User: The target is a DUF1579 domain-containing protein from the Terrabacteria group.

Target sequence: MPAAQARRGLTDGAPSERNGPAARTVFEWILNGQFLLQRAEIPDVPTAPDVHAIIGVDRDGPGYLQHYFDSRGVARVYAMTLDGDVWRLVRSVEDFSPLNFWQRFTGTFSEDGGVIRGAWETSPDGSSWEHDFDLTYTRLA

Starting nanobody sequence: QLQLVESGGGLVQAGGSMRLSCAASRNILSFVMGWHRQAPGKQRELVAKIEGGSTDYADSVKGRFTISRDNTKNTVYLQMNSLKVEDTAVYYCAAFHDTLGITEWGQGTQVTVSS

Backbone model:
């Protein structure tokens, strides 16, 4: 089972970039290989949510859906694509969580696939996007 | 780096009203915003929080205080009505990033309720 370390950080244009605590993320195939389970936790920050996300084929489009759940009871749905070396997640419709903002993620795999460098962005209306935080996944093994 | 600046504190008579403001240095869309207070010799306590459109209040302030946010101004408000001497404290704005698990704090504003 591949495991990864994800590092998250706020970037505010200061002279140095600051990373948040490292999360551990594990991906595993479930339900006879029909879905990919993503589990994430930040053991050093007890107030941070633990996440289970389930990825499957989007029956209405050319990609996937990521169904996100966390230990706060938050549930979200992201449209997901993996196109070449670019992983994208977009939340642009209301879902189980009543939200005042929209999110998207864009991550790029390194040539050897050992690193995904990405960022989350937010939008109040689904049209104007601003950087929220950086997120880098690094394979552990 | 997110920075938070509180304003609107001061002296007010019991039974009066006051509105606190917290200006953020960037958009706060992905943050749970809150107000905490700390009276002398006491632990800091949560007063109110807002995440999206959902609000939550400490029992001691329910019905008297209202938290709200204006995302176009990156500002959070605490409307405090029917103030009591027991509400005297330094009030702090807090921003919790729901994904990063990081809390940023303002410097605080003094609220003093006189009898």
């Amino acid at each position: 089972m591949p495991a990864a370390q994800a590092r998250r950080g706020l970037t505010d244009g200061a002279p140095s970039e600051r990373n948040g605590p490292a999360a551990r993320t594990v991906f595993e195939w479930i339900l006879n290989g029909q879905f990919l389970l993503q589990r994430a936790e930040i053991p050093d920050v007890p107030t941070a949510p633990d996440v289970h996300a389930i990825i499957g084929v989007d029956r209405d489009g050319p990609g996937y859906l990521q169904h996100y759940f966390d230990s706060r009871g938050v549930a979200r749905v992201y449209a997901m694509t993996l196109d070449g070396d670019v992983w994208r997640l977009v939340r642009s419709v209301e879902d189980f969580s009543p939200l005042n903002f929209w999110q998207r993620f864009t991550g790029t795999f390194s040539e050897d696939g050992g690193v995904i460098r990405g960022a989350w962005e937010t939008s109040p209306d689904g049209s104007s996007w601003e950087h929220d935080f950086d997120l880098t996944y690094t394979r552990l093994a | 780096q997110l920075q938070l600046v509180e304003s609107g504190g001061g002296l007010v008579q019991a039974g009066g009203s006051m509105r606190l403001s917290c200006a953020a240095s960037r958009n706060i869309l992905s943050f749970v915003m809150g107000w905490h207070r700390q009276a002398p010799g006491k632990q800091r306590e949560l007063v109110a929080k807002i995440e999206g459109g959902s609000t939550d209040y400490a029992d001691s302030v329910k019905g008297r205080f209202t938290i709200s946010r204006d995302n176009t101004k990156n500002t959070v408000y605490l409307q405090m009505n029917s103030l009591k001497v027991e509400d005297t404290a330094v009030y702090y704005c807090a921003a919790f990033h729901d994904t990063l698990g990081i809390t940023e704090w303002g410097q605080g504003t003094q609220v003093t309720v006189s009898s």

All structures and effects discussed here are computed predictions, with no experimental test behind them.

What does the substitution L100I in the binder do?

Reply: L100I ranks lower than the starting design, which remains the current lead. L100, in CDR3, rests against the target's F133, and the isoleucine variant has no reliable pose to compare. Both side chains are hydrophobic and equal in size, so shape may matter: isoleucine branches closer to the backbone.

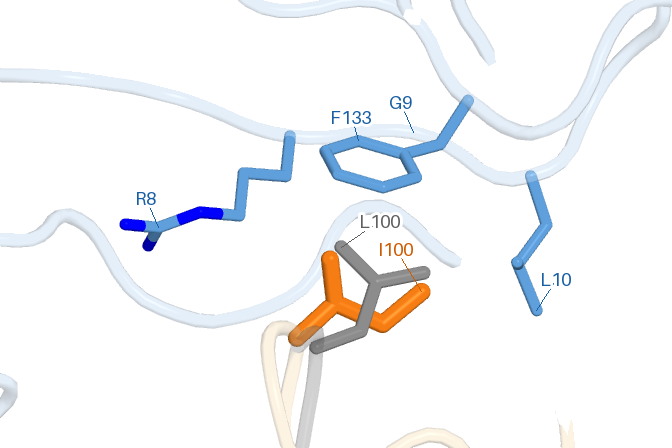
L100I beside target L10 and F133, with the old side chain in gray, the new one in orange and target residues in blue. Here and below, any dashes link polar atoms that lie close in one sampled model; a bond that most other predictions lack is treated as absent in the text.

User: What about H97M together with I102Y?

Reply: The pair is strongly disfavored by the calculation and is dropped. In CDR3, H97 hydrogen-bonds to target D132 and lies against F133, while binder I102 touches target G20. The variant cannot be placed with confidence. Methionine lacks histidine's hydrogen-bonding nitrogens and tyrosine adds bulk, but their effects cannot be separated here.

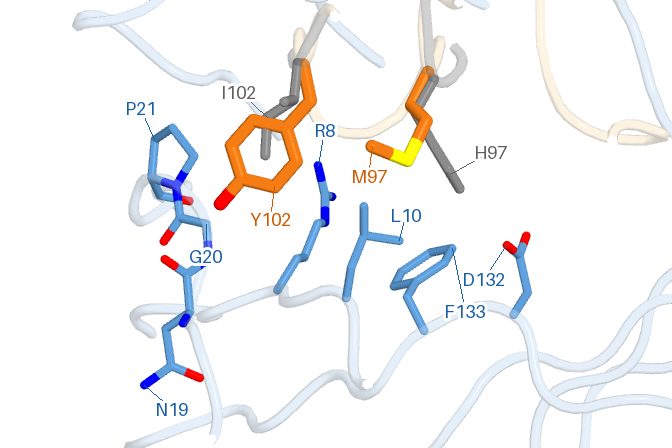
H97M and I102Y overlaid on the earlier pose, near target G20, D132 and F133.

User: How does G52S fare?

Reply: It is predicted to be neutral, so the starting design stays. The backbone of G52, in CDR2, hydrogen-bonds to target N100. Serine keeps that bond and adds others to the side chain and backbone of N100. Elsewhere, the backbone of binder G101 gains a bond to target T47, while binder E51 loses its salt bridge to target R72. These gains and losses may cancel.

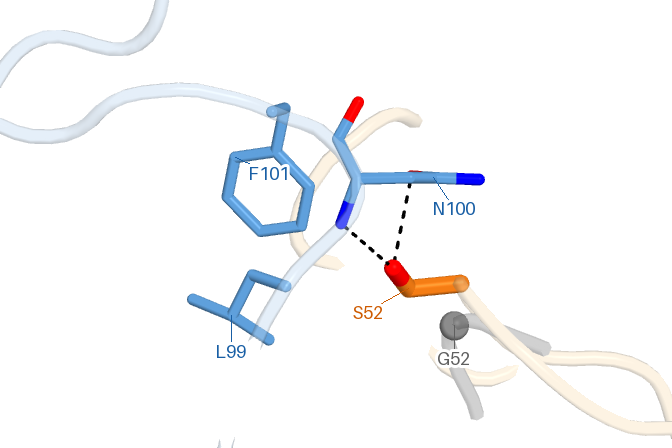
G52S next to target L99, N100 and F101.

User: And a step that combines G53D with T99R?

Reply: This combination is predicted to improve binding and becomes the current lead. In CDR3, T99 meets only F133 of the target, whereas the longer arginine lies against both W120 and F133. Position 53, in CDR2, just grazes target N100 with either residue. The G101 bond to target T47 again appears, and the E51 bridge to target R72 again disappears. The wider aromatic contact is a plausible cause, though this step alone cannot divide the credit.

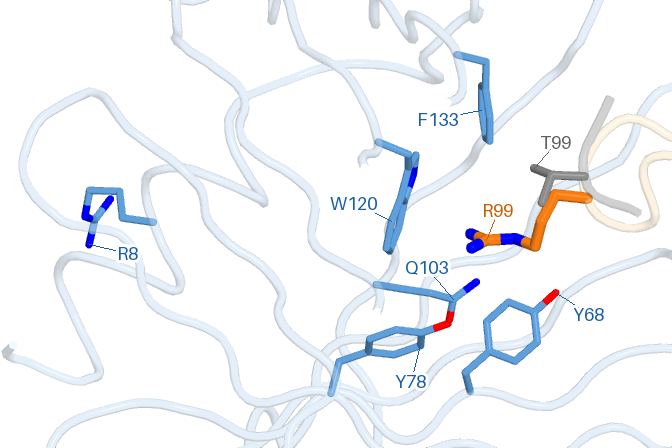
T99R among target residues including Q103, W120 and F133.

User: What happens with S30Y?

Reply: It ranks far lower than the current lead and is not kept. S30, in CDR1, sits against target F101 and hydrogen-bonds to D132. No dependable pose emerges with tyrosine. It also has a hydroxyl, but at the far end of a large ring, which probably fits poorly where serine sits.

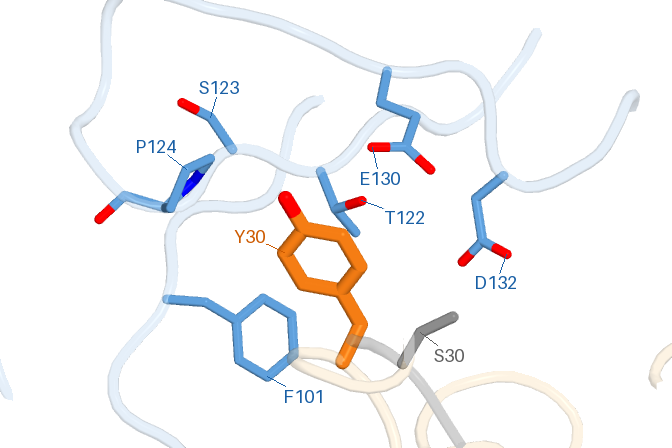
S30Y with target F101, T122 and D132.

User: What is the effect of G101V?

Reply: G101V is predicted to be highly deleterious, so glycine stays. This CDR3 residue bonds to target T47 through its backbone, and the valine variant has no trustworthy placement. A branched side chain may obstruct that close approach or restrict a loop shape that glycine allows.

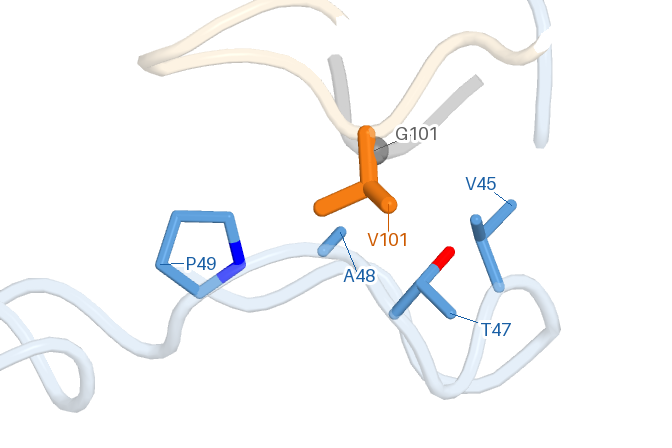
G101V overlaid on the earlier pose, beside target V45, T47, A48 and P49.

User: How does S30L compare with the current lead?

Reply: The calculation strongly disfavors it, and S30 is retained. Leucine's side chain cannot reproduce the serine hydrogen bond to target D132, and it needs more room beside target F101. Either could matter, although the modelled complex is too uncertain to show what leucine touches.

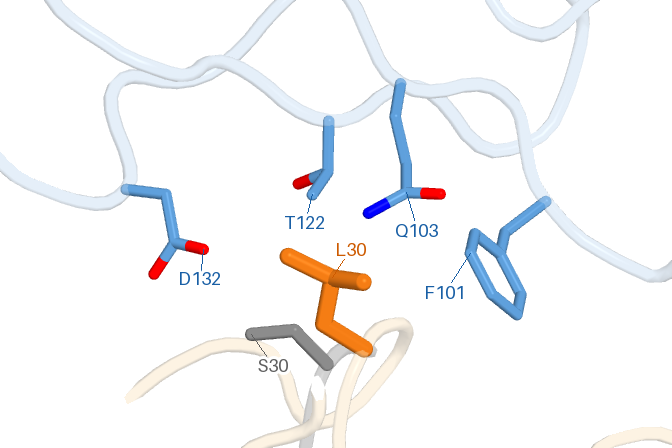
S30L near target F101, Q103, T122 and D132.

User: What do N27S and H97Y do together?

Reply: They are predicted to impair binding severely, and neither is carried forward. N27, in CDR1, hydrogen-bonds to target E130, while binder H97 engages target D132 and F133. The variant yields no credible pose. Serine may be too short for its partner, or tyrosine too large for the histidine's place, but the blame cannot be assigned.

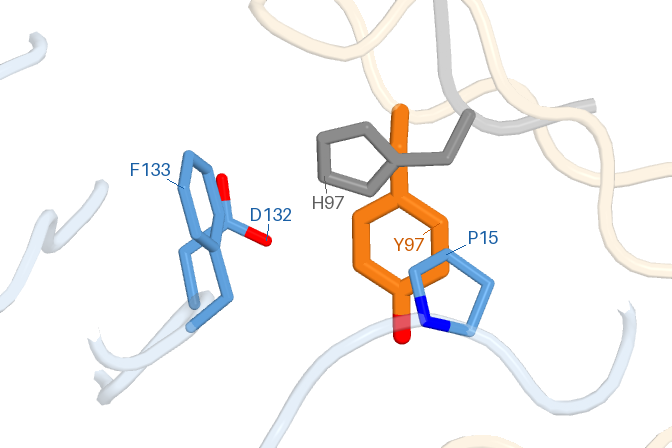
H97Y alongside target P15, D132 and F133.

User: What does G52S do now that the binder carries D53 and R99?

Reply: Here it ranks higher, and the variant becomes the current lead. In this background G52 only brushes target N100, whereas serine hydrogen-bonds to it. The pose also shifts, and binder N27 settles against target E130. The same substitution is neutral in the starting design, where glycine already bonds to N100, so its value seems to depend on the surrounding sequence.

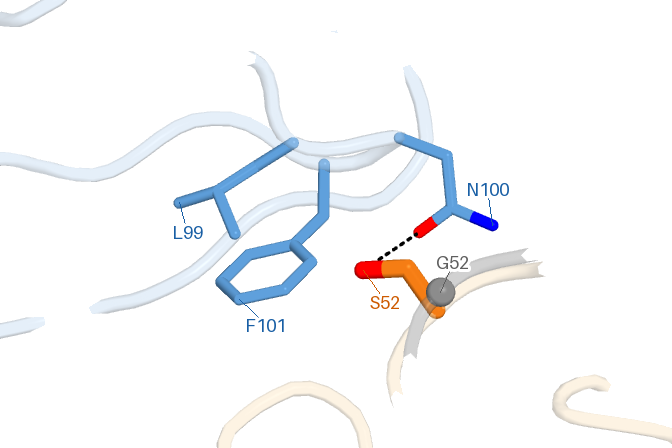
G52S at the target loop containing L99, N100 and F101.

User: What about R99D?

Reply: R99D is predicted to diminish binding sharply and is discarded. Binder R99 lies against target W120 and F133, and its backbone bonds to target R8. Aspartate leaves the binder without a reliable placement. A short, negatively charged side chain is probably a poor partner for aromatic rings that suit a long, positive one.

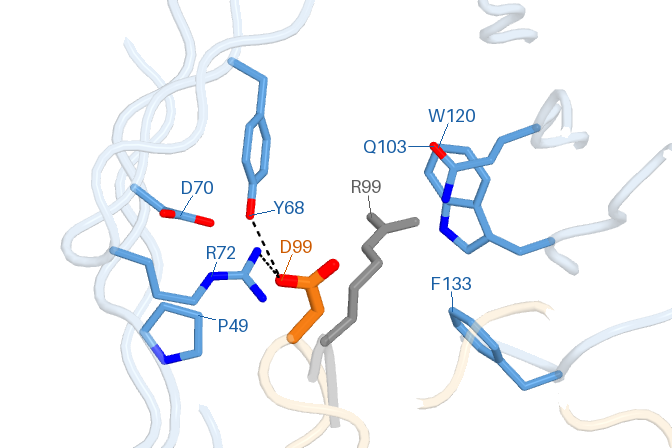
R99D amid target D70, R72, W120 and F133.

User: And R99T?

Reply: Returning to threonine ranks far lower, so arginine stays. T99 preserves the backbone bond to target R8 and the contact with F133, but it does not reach W120. Binder H97 also stops resting against target D132. Because D53 is still present in the binder, this step supports arginine as an important part of the earlier paired gain.

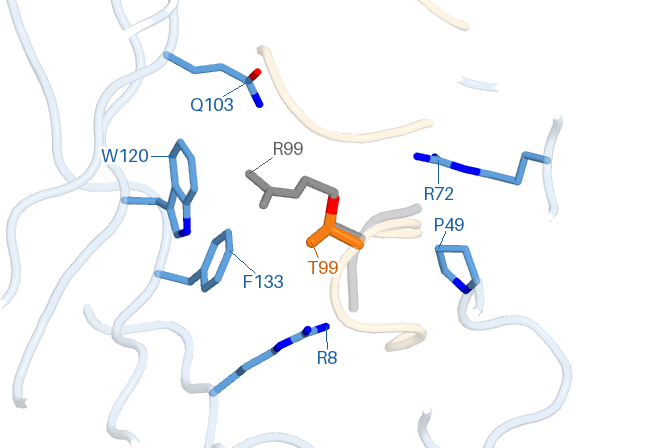
R99T with target R8, W120 and F133.

User: How does the pair L29R and E51F fare?

Reply: It is favored by the calculation and becomes the current lead. In CDR1, L29 lies across target F101, T122, S123 and P124. Arginine keeps all of these except S123, and adds a hydrogen bond to T122 and a salt bridge to E130. In CDR2, E51 has no steady partner at this stage, whereas phenylalanine nestles against target L99 and F101, a hydrophobic surface suited to a ring.

Elsewhere, binder N27 trades its hydrogen bond to target E130 for one to the H131 backbone, and binder S52 and D53 engage target N100 more fully. Binder S30 and H97 lose their packing against target F101 and D132, respectively. The gain belongs to the two substitutions jointly.

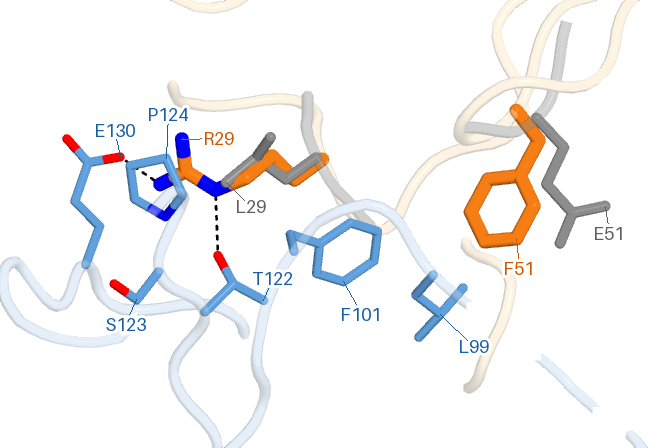
L29R and E51F near target L99, F101, T122, P124 and E130.

User: What follows from R29Y?

Reply: Tyrosine is predicted to boost binding, making this variant the current lead. Y29 covers target F101, T122 and P124 as arginine does, but without the bond to T122 or the salt bridge to E130. Binder N27 regains its hydrogen bond to target E130. A positive charge thus appears unnecessary at position 29, and a flat ring may better suit the target's phenylalanine and proline.

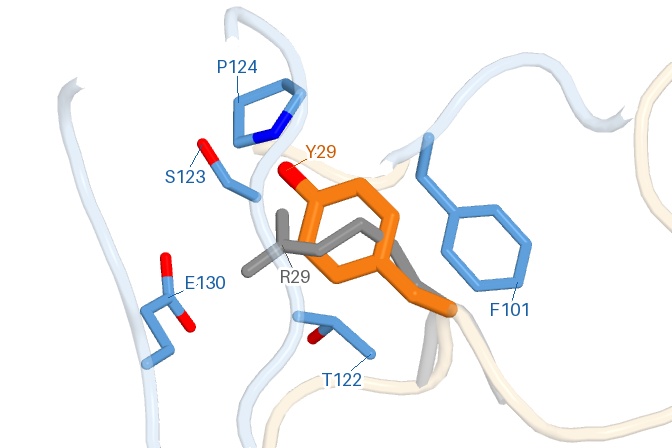
R29Y beside target F101, T122, P124 and E130.

User: What does S30H do?

Reply: It ranks lower, and serine is kept. Histidine maintains the hydrogen bond to target D132 and adds contact with F101 and T122, while binder Y29 gains contacts with target T122, S123 and E130. However, binder R26 loses its salt bridge, hydrogen bond and packing with target D132. The larger residue may rearrange CDR1 at a cost that the new contacts do not repay.

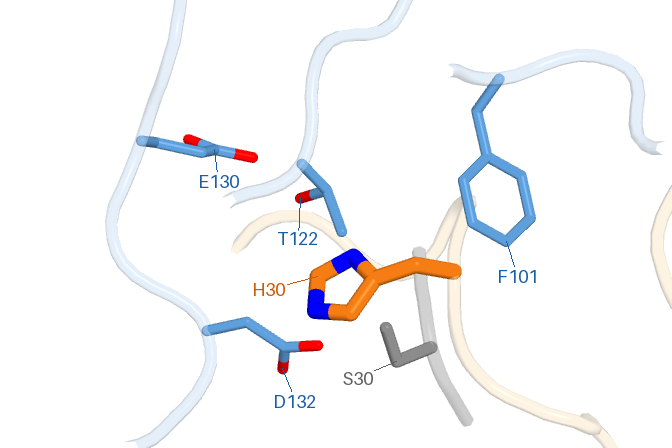
S30H among target F101, T122, E130 and D132.

User: What about S30Y combined with R99D?

Reply: Together they are predicted to be strongly deleterious, leaving the current lead unchanged. They replace the serine that bonds to target D132 and the arginine that spans target W120 and F133, and no convincing pose results. Each also ranks far lower alone in an earlier background, and there is no sign that one compensates for the other.

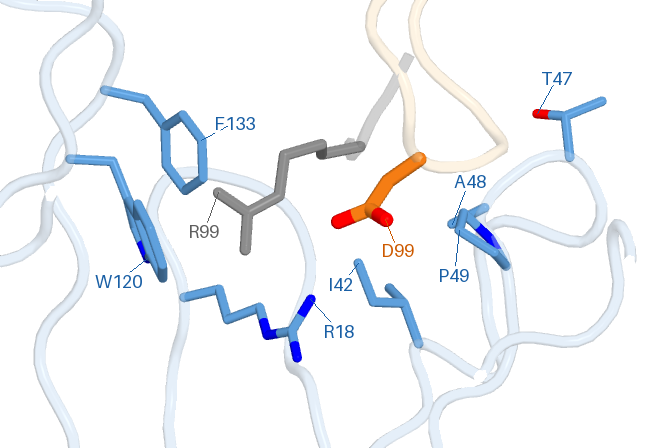
R99D overlaid on the earlier pose, near target P49, W120 and F133.

User: How does a step with H97Y and L100V turn out?

Reply: This variant ranks far lower and is set aside. Both original CDR3 residues lean on target F133, and H97 also bonds to target D132. The new contacts cannot be modelled reliably. Tyrosine may misplace the polar group and valine may fall short of F133, but neither substitution is isolated.

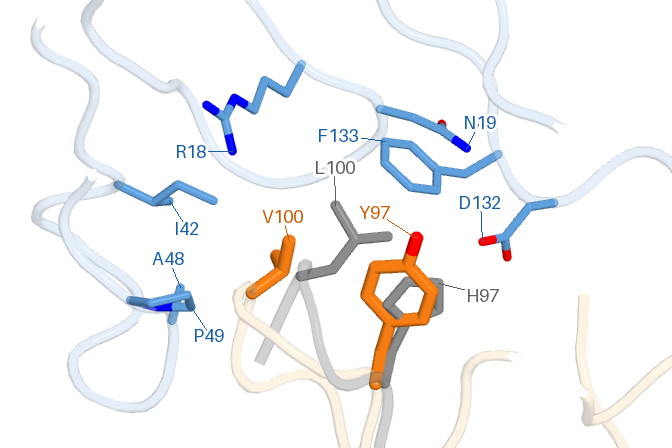
H97Y and L100V overlaid on the earlier pose, with target P49, D132 and F133.

User: What is the effect of R99M?

Reply: Methionine is predicted to impair binding greatly, so R99 remains. Like arginine, it lies against target W120 and F133. Binder D98 gains a salt bridge to target R76, and the backbone of binder L100 bonds to target T47 and A48, while binder F96 loses contact with T47. These contacts do not readily explain so large a drop. One possibility is that arginine's flat, charged tip interacts with the rings in a way methionine cannot.

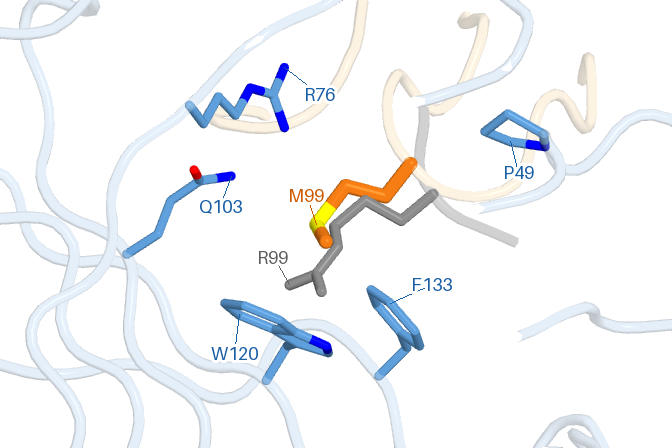
R99M near target R76, Q103, W120 and F133.

User: And R99T in the present background?

Reply: It is again heavily disfavored by the calculation, and the current lead stands. Threonine touches target F133 but gives up W120. The substitutions at binder positions 29 and 51 apparently do not reduce the dependence on arginine.

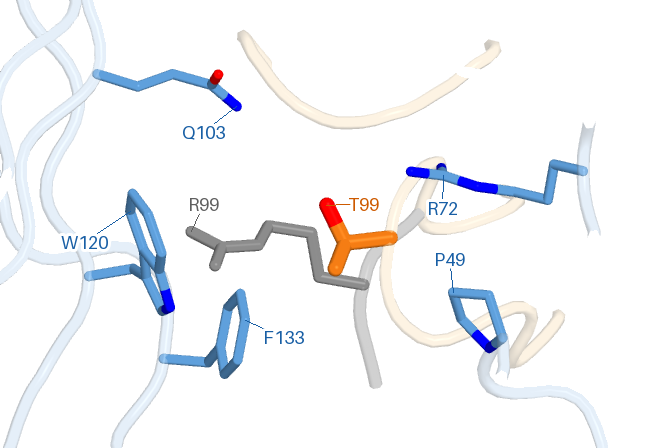
R99T beside target Q103, W120 and F133.

User: Which design ranks highest overall?

Reply: The variant from the R29Y step does. It carries L29Y, E51F, G52S, G53D and T99R relative to the start, ranks far higher than that design, and has a confidently predicted interface.

Its sequence is: QLQLVESGGGLVQAGGSMRLSCAASRNIYSFVMGWHRQAPGKQRELVAKIFSDSTDYADSVKGRFTISRDNTKNTVYLQMNSLKVEDTAVYYCAAFHDRLGITEWGQGTQVTVSS

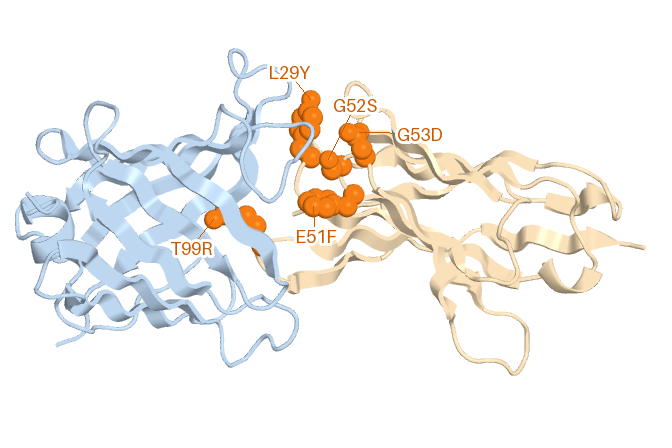
The whole final complex, with the target in pale blue, the binder in pale orange and the side chains that differ from the start as orange spheres.

User: What does this target want from a binder?

Reply: The predictions favor arginine at CDR3 position 99, against target W120 and F133. Around it, they favor keeping H97 and L100 on target F133, and glycine at 101, whose backbone bonds to target T47. Binder D98 pairs with target R72, although it is never varied.

In CDR1, the favored arrangement has tyrosine at 29 over target F101, T122 and P124, and a small hydrogen-bonding serine at 30. Binder R26 and S30 hold target D132, while binder N27 bonds to target E130 and H131. In CDR2, it has phenylalanine at 51 against target L99 and F101, with polar S52 and D53 bonding to target N100. The evidence for binder F51, D53 and H97 comes only from paired substitutions.

The predictions disfavor larger side chains at binder position 30, isoleucine at 100, valine at 101 and every tested pair that replaces H97. They also strongly disfavor aspartate, threonine or methionine in place of R99, even when the replacement still touches both aromatic residues.